An arginine stands out among the methionines and phenylalanines of the site we are looking at, offering a long, charged side chain on a largely oily surface. It belongs to our target, an SCP2 domain-containing protein from Chloroflexota.

Here is the target: MPMSVAEIFNGMAGRFQADKAAGATMGILFDLSGDDGGQYYVNIAEGKLDVSQSAPAAAPSATVKMSADDFKAMSSGSLNPMMAFMTGKIKVDGDLNSVMKFQSLVGF

And here is our starting minibinder, 77 residues long: SEVERAKFRLLALVVVKRLLNYLLPPGEENERKRREWLRDFRRVVRQERRKLRRAIRRHGESLAPTEEEAEAEAAAA

The two are predicted to dock like this:
């Protein structure tokens, strides 16, 4: 039985562990299209990953758009995320300044 | 622009990398997939960084004043 998108995000939040980026703050909107889709607000702050389907007061720094079907395929291991990226299945929108700040946090 | 597109592609890769760490559940097969996908990730990042460096050279350098133009502007001020 396939997991719902909500179950996948809940699993991710439960597996997230604080790491060296514990001081980083980032809000990402996952805008998933199609059946079982929806808007999932992912907030990373103080070494925690929180997921909500309710819009937070602060606007997200970036929006990730993809189909719910593709998201589920990645979570089950049947879709290689690099193939999804290379074929344009994952689209990222955001303010360029936020993109540059995010890049510096992860050490490009 | 070409530079902006290259920067957004790198951002998308970073998002995928972070998701990769937590998206797959634990399991021996999934750990093998995770290692394979991280190897692929490193290869693609190197390619995108090369594309970004070339784009900066073509567009960033052509938009910045040359050394001569900067000296002339300073002398005129």
């Amino acid at each position: 039985m396939p997991m719902s998108v909500a179950e996948i995000f809940n699993g991710m939040a439960g597996r997230f562990q604080a790491d060296k980026a514990a001081g980083a703050t980032m809000g990402i909107l996952f805008d998933l299209s199609g059946d079982d889709g929806g808007q999932y607000y992912v907030n990373i702050a103080e070494g925690k990953l929180d997921v909500s389907q309710s819009a937070p007061a602060a606007a997200p720094s970036a929006t990730v758009k993809m189909s719910a079907d593709d998201f589920k395929a990645m979570s089950s291991g049947s879709l290689n995320p690099m193939m999804a990226f290379m074929t344009g299945k994952i689209k990222v929108d955001g303010d360029l300044n936020s993109v540059m700040k995010f890049q510096s946090l992860v050490g490009f | 622009s070409e530079v902006e597109r290259a920067k957004f592609r790198l951002l998308a890769l970073v998002v995928v990398k972070r998701l990769l760490n937590y998206l797959l559940p634990p399991g021996e097969e999934n750990e093998r997939k995770r290692r394979e996908w991280l190897r692929d990730f490193r290869r693609v990042v190197r390619q995108e960084r090369r594309k970004l460096r070339r784009a900066i050279r073509r567009h960033g350098e052509s938009l910045a004043p040359t050394e001569e133009e900067a000296e002339a502007e300073a002398a005129a001020a």

Its first helix supplies most of the interface, with support from the second. Every structure and binding effect you will meet comes from computation rather than measurement. Each variant makes substitutions in the working design, the best binder so far, and is compared with it.

## Variant 1

As long as V14A, L24Y and V44N are included, the binder is predicted to fall far below the working design. Binder V14 originally rests against target V106 and F108, and binder V44 against target M82. Alanine and asparagine probably give up hydrophobic contact, while tyrosine adds bulk to a loop that only grazes the target. Without a reliable model of this complex, we cannot divide the blame.

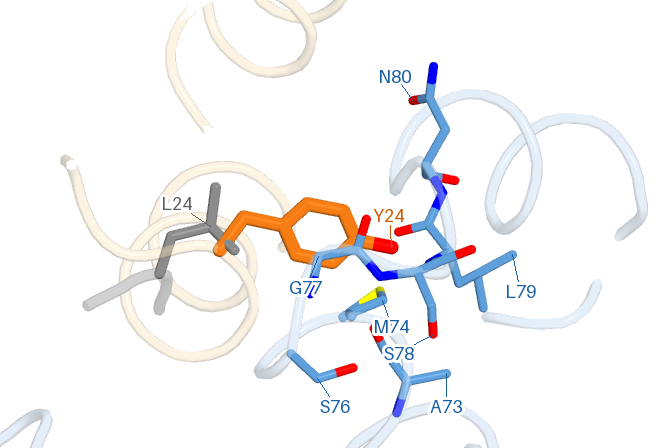
L24Y is laid onto the earlier pose, old side chain gray and new orange, with target residues including M74, S76 and G77 in blue. The close-ups each come from a single predicted structure, whose polar contacts are dashed; the text counts only contacts that most of the models share.

## Variant 2

K7V and L13W in the binder are expected to lower affinity. Binder K7 only brushes target L96, but binder L13 nestles against target M82 and F85. Tryptophan may be too large there, though the new pose is too uncertain to tell.

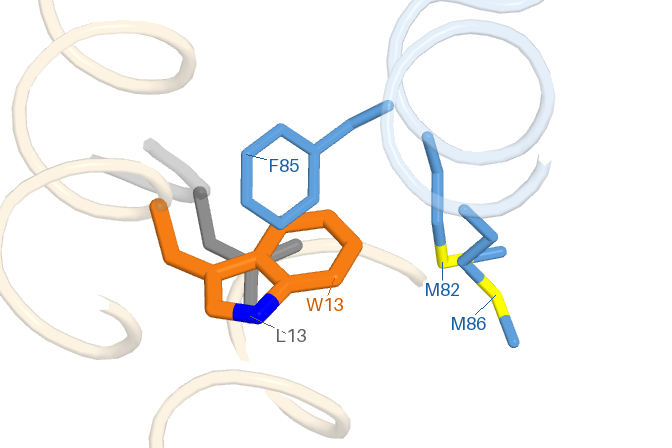
L13W is shown beside target M82, F85 and M86.

## Variant 3

For R9W, L13I and L23Y, the prediction reads: strongly affinity-reducing. Binder R9 and L13 both lean on target F85, while binder L23 sits among target M12, F71, M74 and S75. A bulky, polar-tipped tyrosine could fit that pocket poorly, but no dependable pose emerges to separate the substitutions.

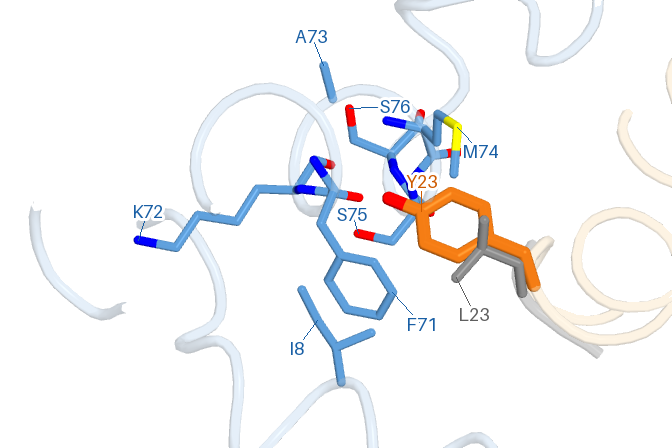
L23Y is laid onto the earlier pose near target F71, M74 and S75.

## Variant 4

Grafting Y22F and L24F onto the working design leaves its predicted grip about the same. The pose shifts, and binder residue 22 trades its backbone hydrogen bond to target R15 for hydrophobic contact with target I44, L49 and F108. Binder F24 meets target S75. Gains and losses plausibly cancel, and we keep neither substitution.

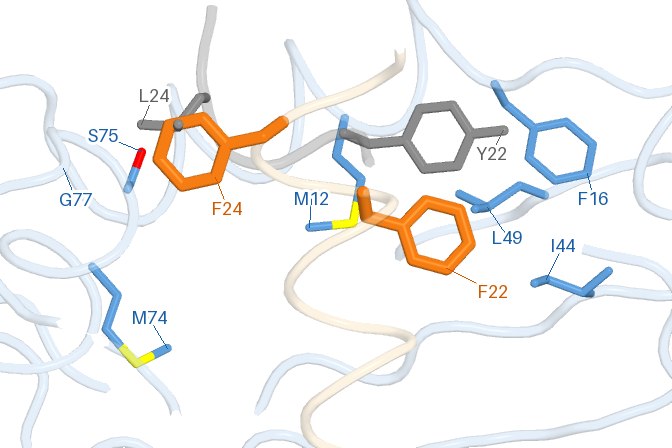
Y22F and L24F appear with target F16, I44, L49 and S75.

## Variant 5

With V16M and L20V included, the binder is expected to track the working design closely. Both original side chains touch target P81. The longer methionine reaches target M74 and I90 instead, while valine stays with the proline. This patch seems to accept several aliphatic shapes.

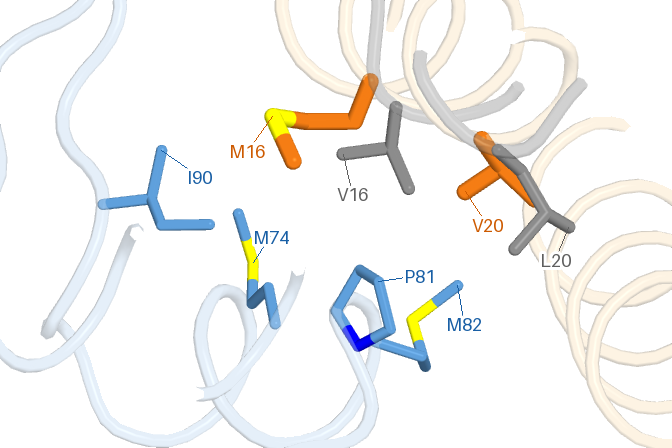
V16M and L20V are drawn near target M74, P81 and I90.

## Variant 6

E4I, L13V and V44Y in the binder are expected to leave affinity essentially intact. Binder residue 4 nearly loses target L96, and the shorter V13 keeps target F85 but lets go of M82. Binder Y44 still covers that methionine, so a ring can apparently stand in for valine.

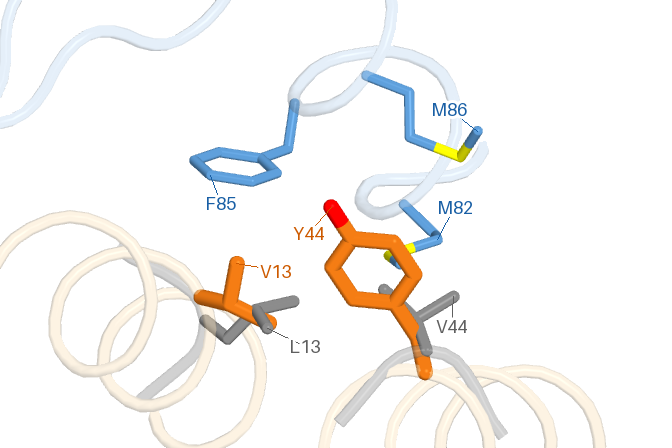
V44Y and L13V are shown with target M82, F85 and M86.

## Variant 7

Our computed label for L19A with Y22I is affinity-reducing. Binder L19 normally meets target F30, and binder Y22 lies against target R15 and F16. Shortening one and removing the other's ring probably leaves those surfaces less covered, although the variant cannot be placed with confidence.

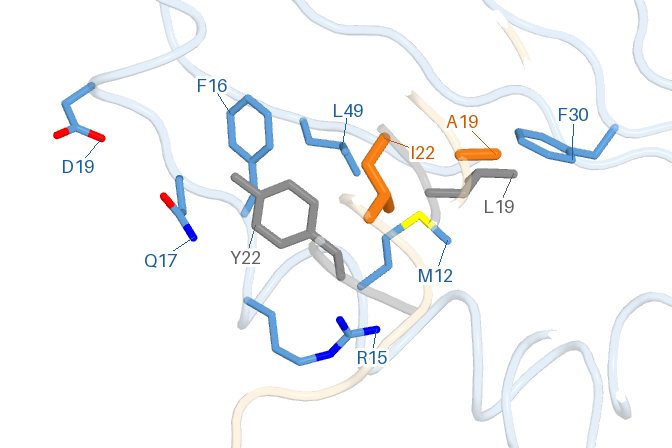
Y22I and L19A appear beside target R15, F16 and F30.

## Variant 8

Adding L20M and K33Q to the working design leaves its modelled grip largely unchanged. Binder M20 keeps target P81 and picks up M74, which binder L23 loses. Glutamine gives up the lysine's hydrogen bond to the backbone of target G77. Contacts seem mostly to be redistributed, and the start remains our working design.

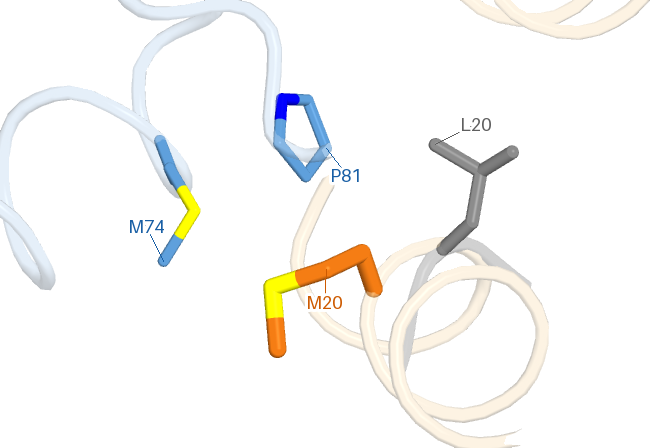
L20M is drawn with target M74 and P81.

## Variant 9

As long as F8H, R18V and A70Q are included, the binder is predicted to outbind the working design by a wide margin. Where binder F8 lay against target G94 and V99, histidine hydrogen-bonds to the backbone of target V92 and touches L96. Binder R18 hardly reached the target, whereas valine meets target I28 and I44 in a shifted pose. Binder residue 70 has no lasting contact before or after.

A polar ring may suit that stretch of backbone, and valine the hydrophobic patch, but neither is tested alone. We carry all three forward.

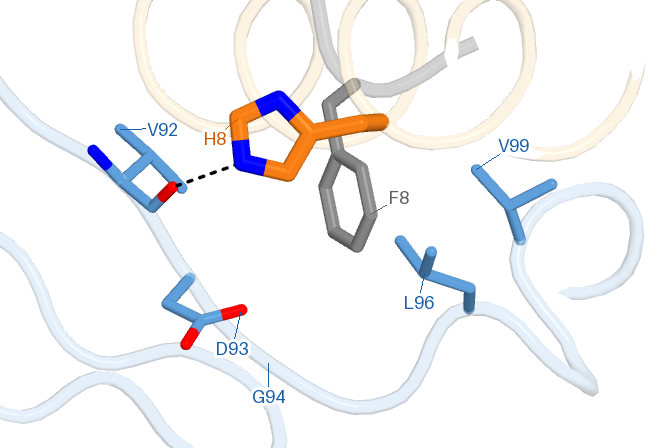
F8H is shown near target V92, G94, L96 and V99.

## Variant 10

L10I and K33L in the binder are expected to preserve affinity. Isoleucine retains the leucine's contact with target F108 and adds V99 and Q103, while binder L33 cannot make the lysine's hydrogen bond to target G77. These may offset each other, and neither is kept.

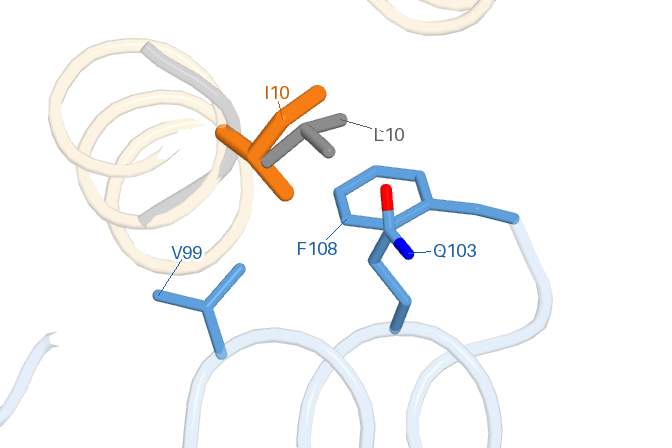
L10I appears with target V99, Q103 and F108.

## Variant 11

For L19M and L23R, the forecast is reduced affinity. Binder residue 19 exchanges target F30 for F71. At binder position 23, arginine abandons the pocket formed by target M12, F71, M74 and S75, loses the backbone hydrogen bond to target R15, and merely lies alongside that residue. The cost of burying a charge is a likely explanation.

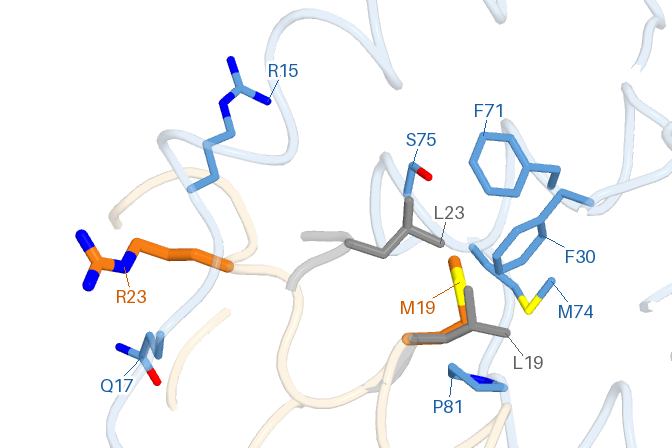
L19M and L23R are drawn among target R15, F30, F71 and M74.

## Variant 12

Grafting V14W, V44T and R49Y onto the working design makes little difference to its computed grip. Tryptophan keeps target M26 and F102 and swaps V106 for I28 and I44. Threonine stays on target M82, and binder residue 49 moves from target F108 to Q103. Contacts lost elsewhere may cancel whatever the larger ring adds.

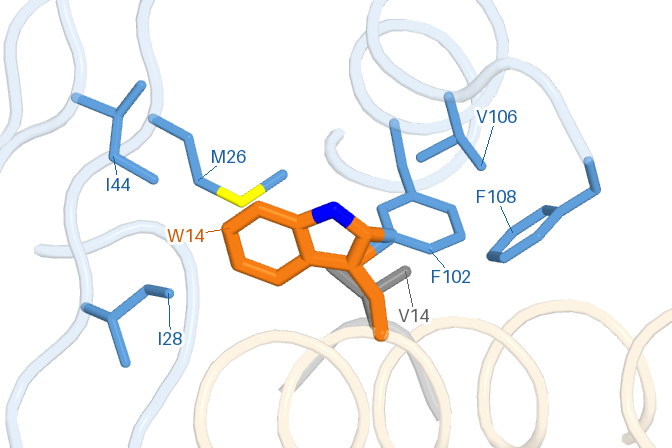
V14W is shown beside target M26, I28, I44 and F102.

## Variant 13

With V14R and E68K in place, the binder is predicted to keep pace with the working design. Arginine holds target M26 and trades F102 and V106 for F108, perhaps using its hydrocarbon stem. Binder residue 68 has no stable target contact in either form. We leave both behind.

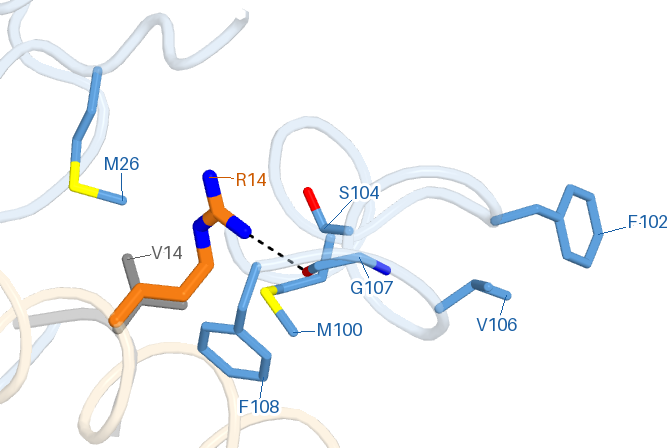
V14R appears near target M26, F102, V106 and F108.

## Variant 14

L13A and D40S in the binder are expected to raise affinity. Binder residue 13 switches from target M82 to F85, and serine just reaches target M82, where aspartate made no steady contact. The pose moves, bringing binder H8 against target D93 and binder L10 against target L96 and M100. Smaller side chains may let the helices settle more comfortably. The pair joins the working design.

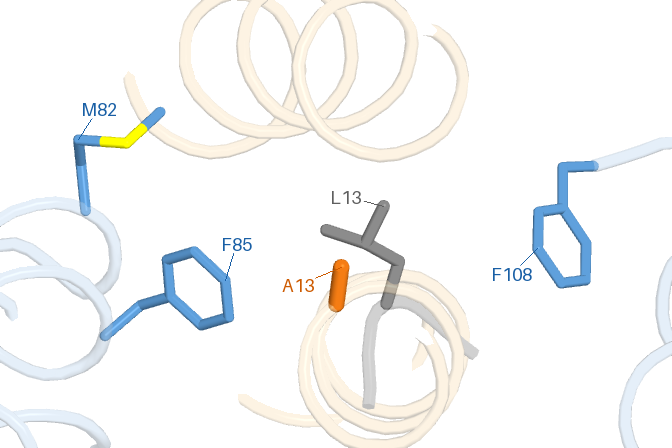
L13A is drawn with target M82, F85 and F108.

## Variant 15

The modelled verdict on V18R with E71I is affinity-reducing. Binder V18 touches target M26, F102 and F108; arginine keeps only F108 and adds Q103. As the pose shifts, binder L10 loses target L96 and M100. Binder residue 71 has no persistent contact either way, so the contacts say little about its role.

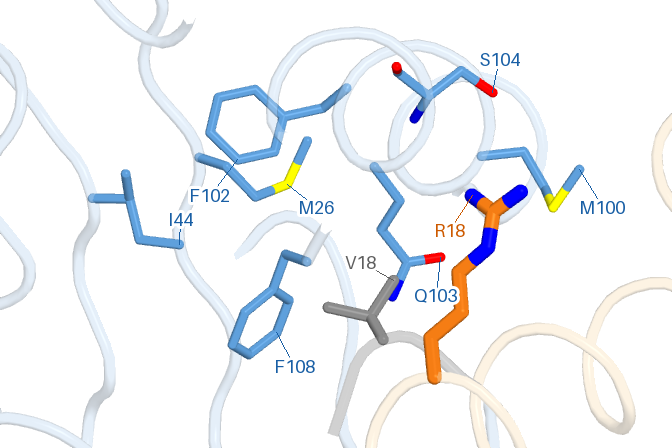
V18R is shown among target M26, F102, Q103 and F108.

## Variant 16

Putting K17R, Y22R and L23F into the working design greatly loosens its predicted grip. Binder residue 17 slips away from target F108. Binder residue 22 loses target Q17, I44 and L49 and a hydrogen bond to G47, despite gaining one to V106. Phenylalanine still occupies the pocket at target F71. Losing the tyrosine ring and crowding that pocket may both contribute.

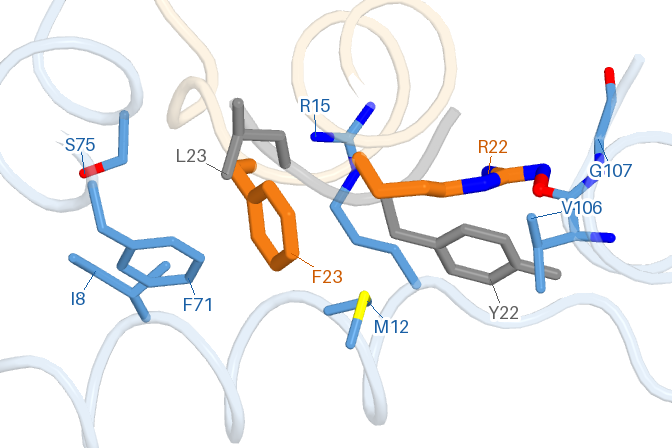
Y22R and L23F appear with target M12, R15, F71 and V106.

## Variant 17

As long as V18R and L20G come together, the binder is predicted to outbind the working design. Arginine leaves the valine's hydrophobic partners, hydrogen-bonds to the backbone of target M100 and lies along Q103 and S104. Glycine nearly gives up target P81, and the shifted pose brings binder L11 to target N97 and M100.

Recall that V18R fared worse alongside E71I. Removing the leucine may allow a pose that suits arginine, or retaining binder E71 may matter. We keep both substitutions.

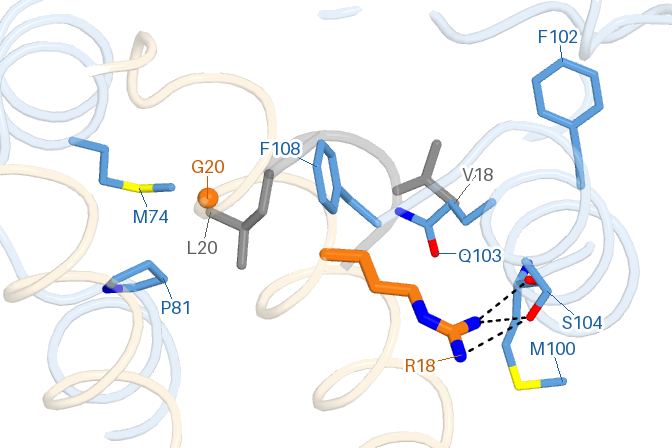
V18R and L20G are drawn near target P81, M100, Q103 and S104.

## What this target wants

Our best design carries F8H, L13A, L20G, D40S and A70Q, with position 18 back at arginine. It is predicted to bind far better than the start, and its interface is modelled with confidence.

Here is its sequence: SEVERAKHRLLAAVVVKRLGNYLLPPGEENERKRREWLRSFRRVVRQERRKLRRAIRRHGESLAPTEEEQEAEAAAA

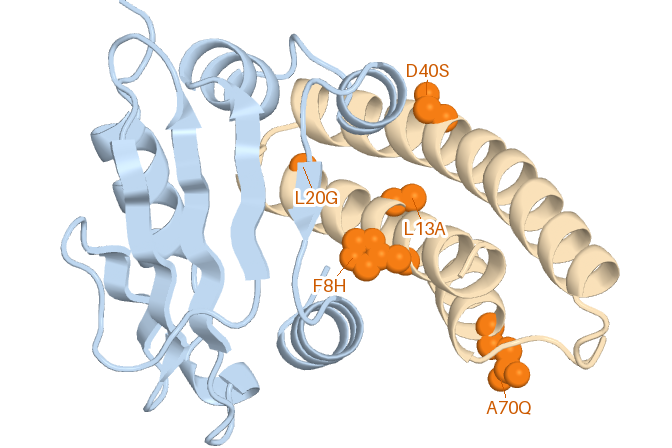
The whole final complex shows the target in pale blue and the binder in pale orange, with side chains that differ from the start as orange spheres.

The predictions favor a hydrophobic anchor near the end of the first helix: binder L19 against target F30, and binder L23 among target M12, F71, M74 and S75. Between them they favor an aromatic residue at binder position 22, whose backbone joins that of L23 in hydrogen-bonding to target R15, our opening arginine. Binder V16, W37, F41 and V44 supply nonpolar cover for the patch around target P81 and M82.

Around this core, the favored design places polar groups where they have partners: binder H8 with target D93, binder R18 with the backbone of target M100, and binder S40 with target N80. It also has small residues at binder positions 13 and 20. Treat these as combinations, since none was tested alone. Binder positions 14 and 44 are more accommodating, although the variant pairing alanine and asparagine there fared poorly.

As for what to avoid, predicted binding falls in every variant that puts a charge or aromatic ring at binder position 23, removes the ring at 22, or places tryptophan at 9 or 13. Each came with other substitutions, but together they suggest keeping the anchor's shape and leaving room near target F85.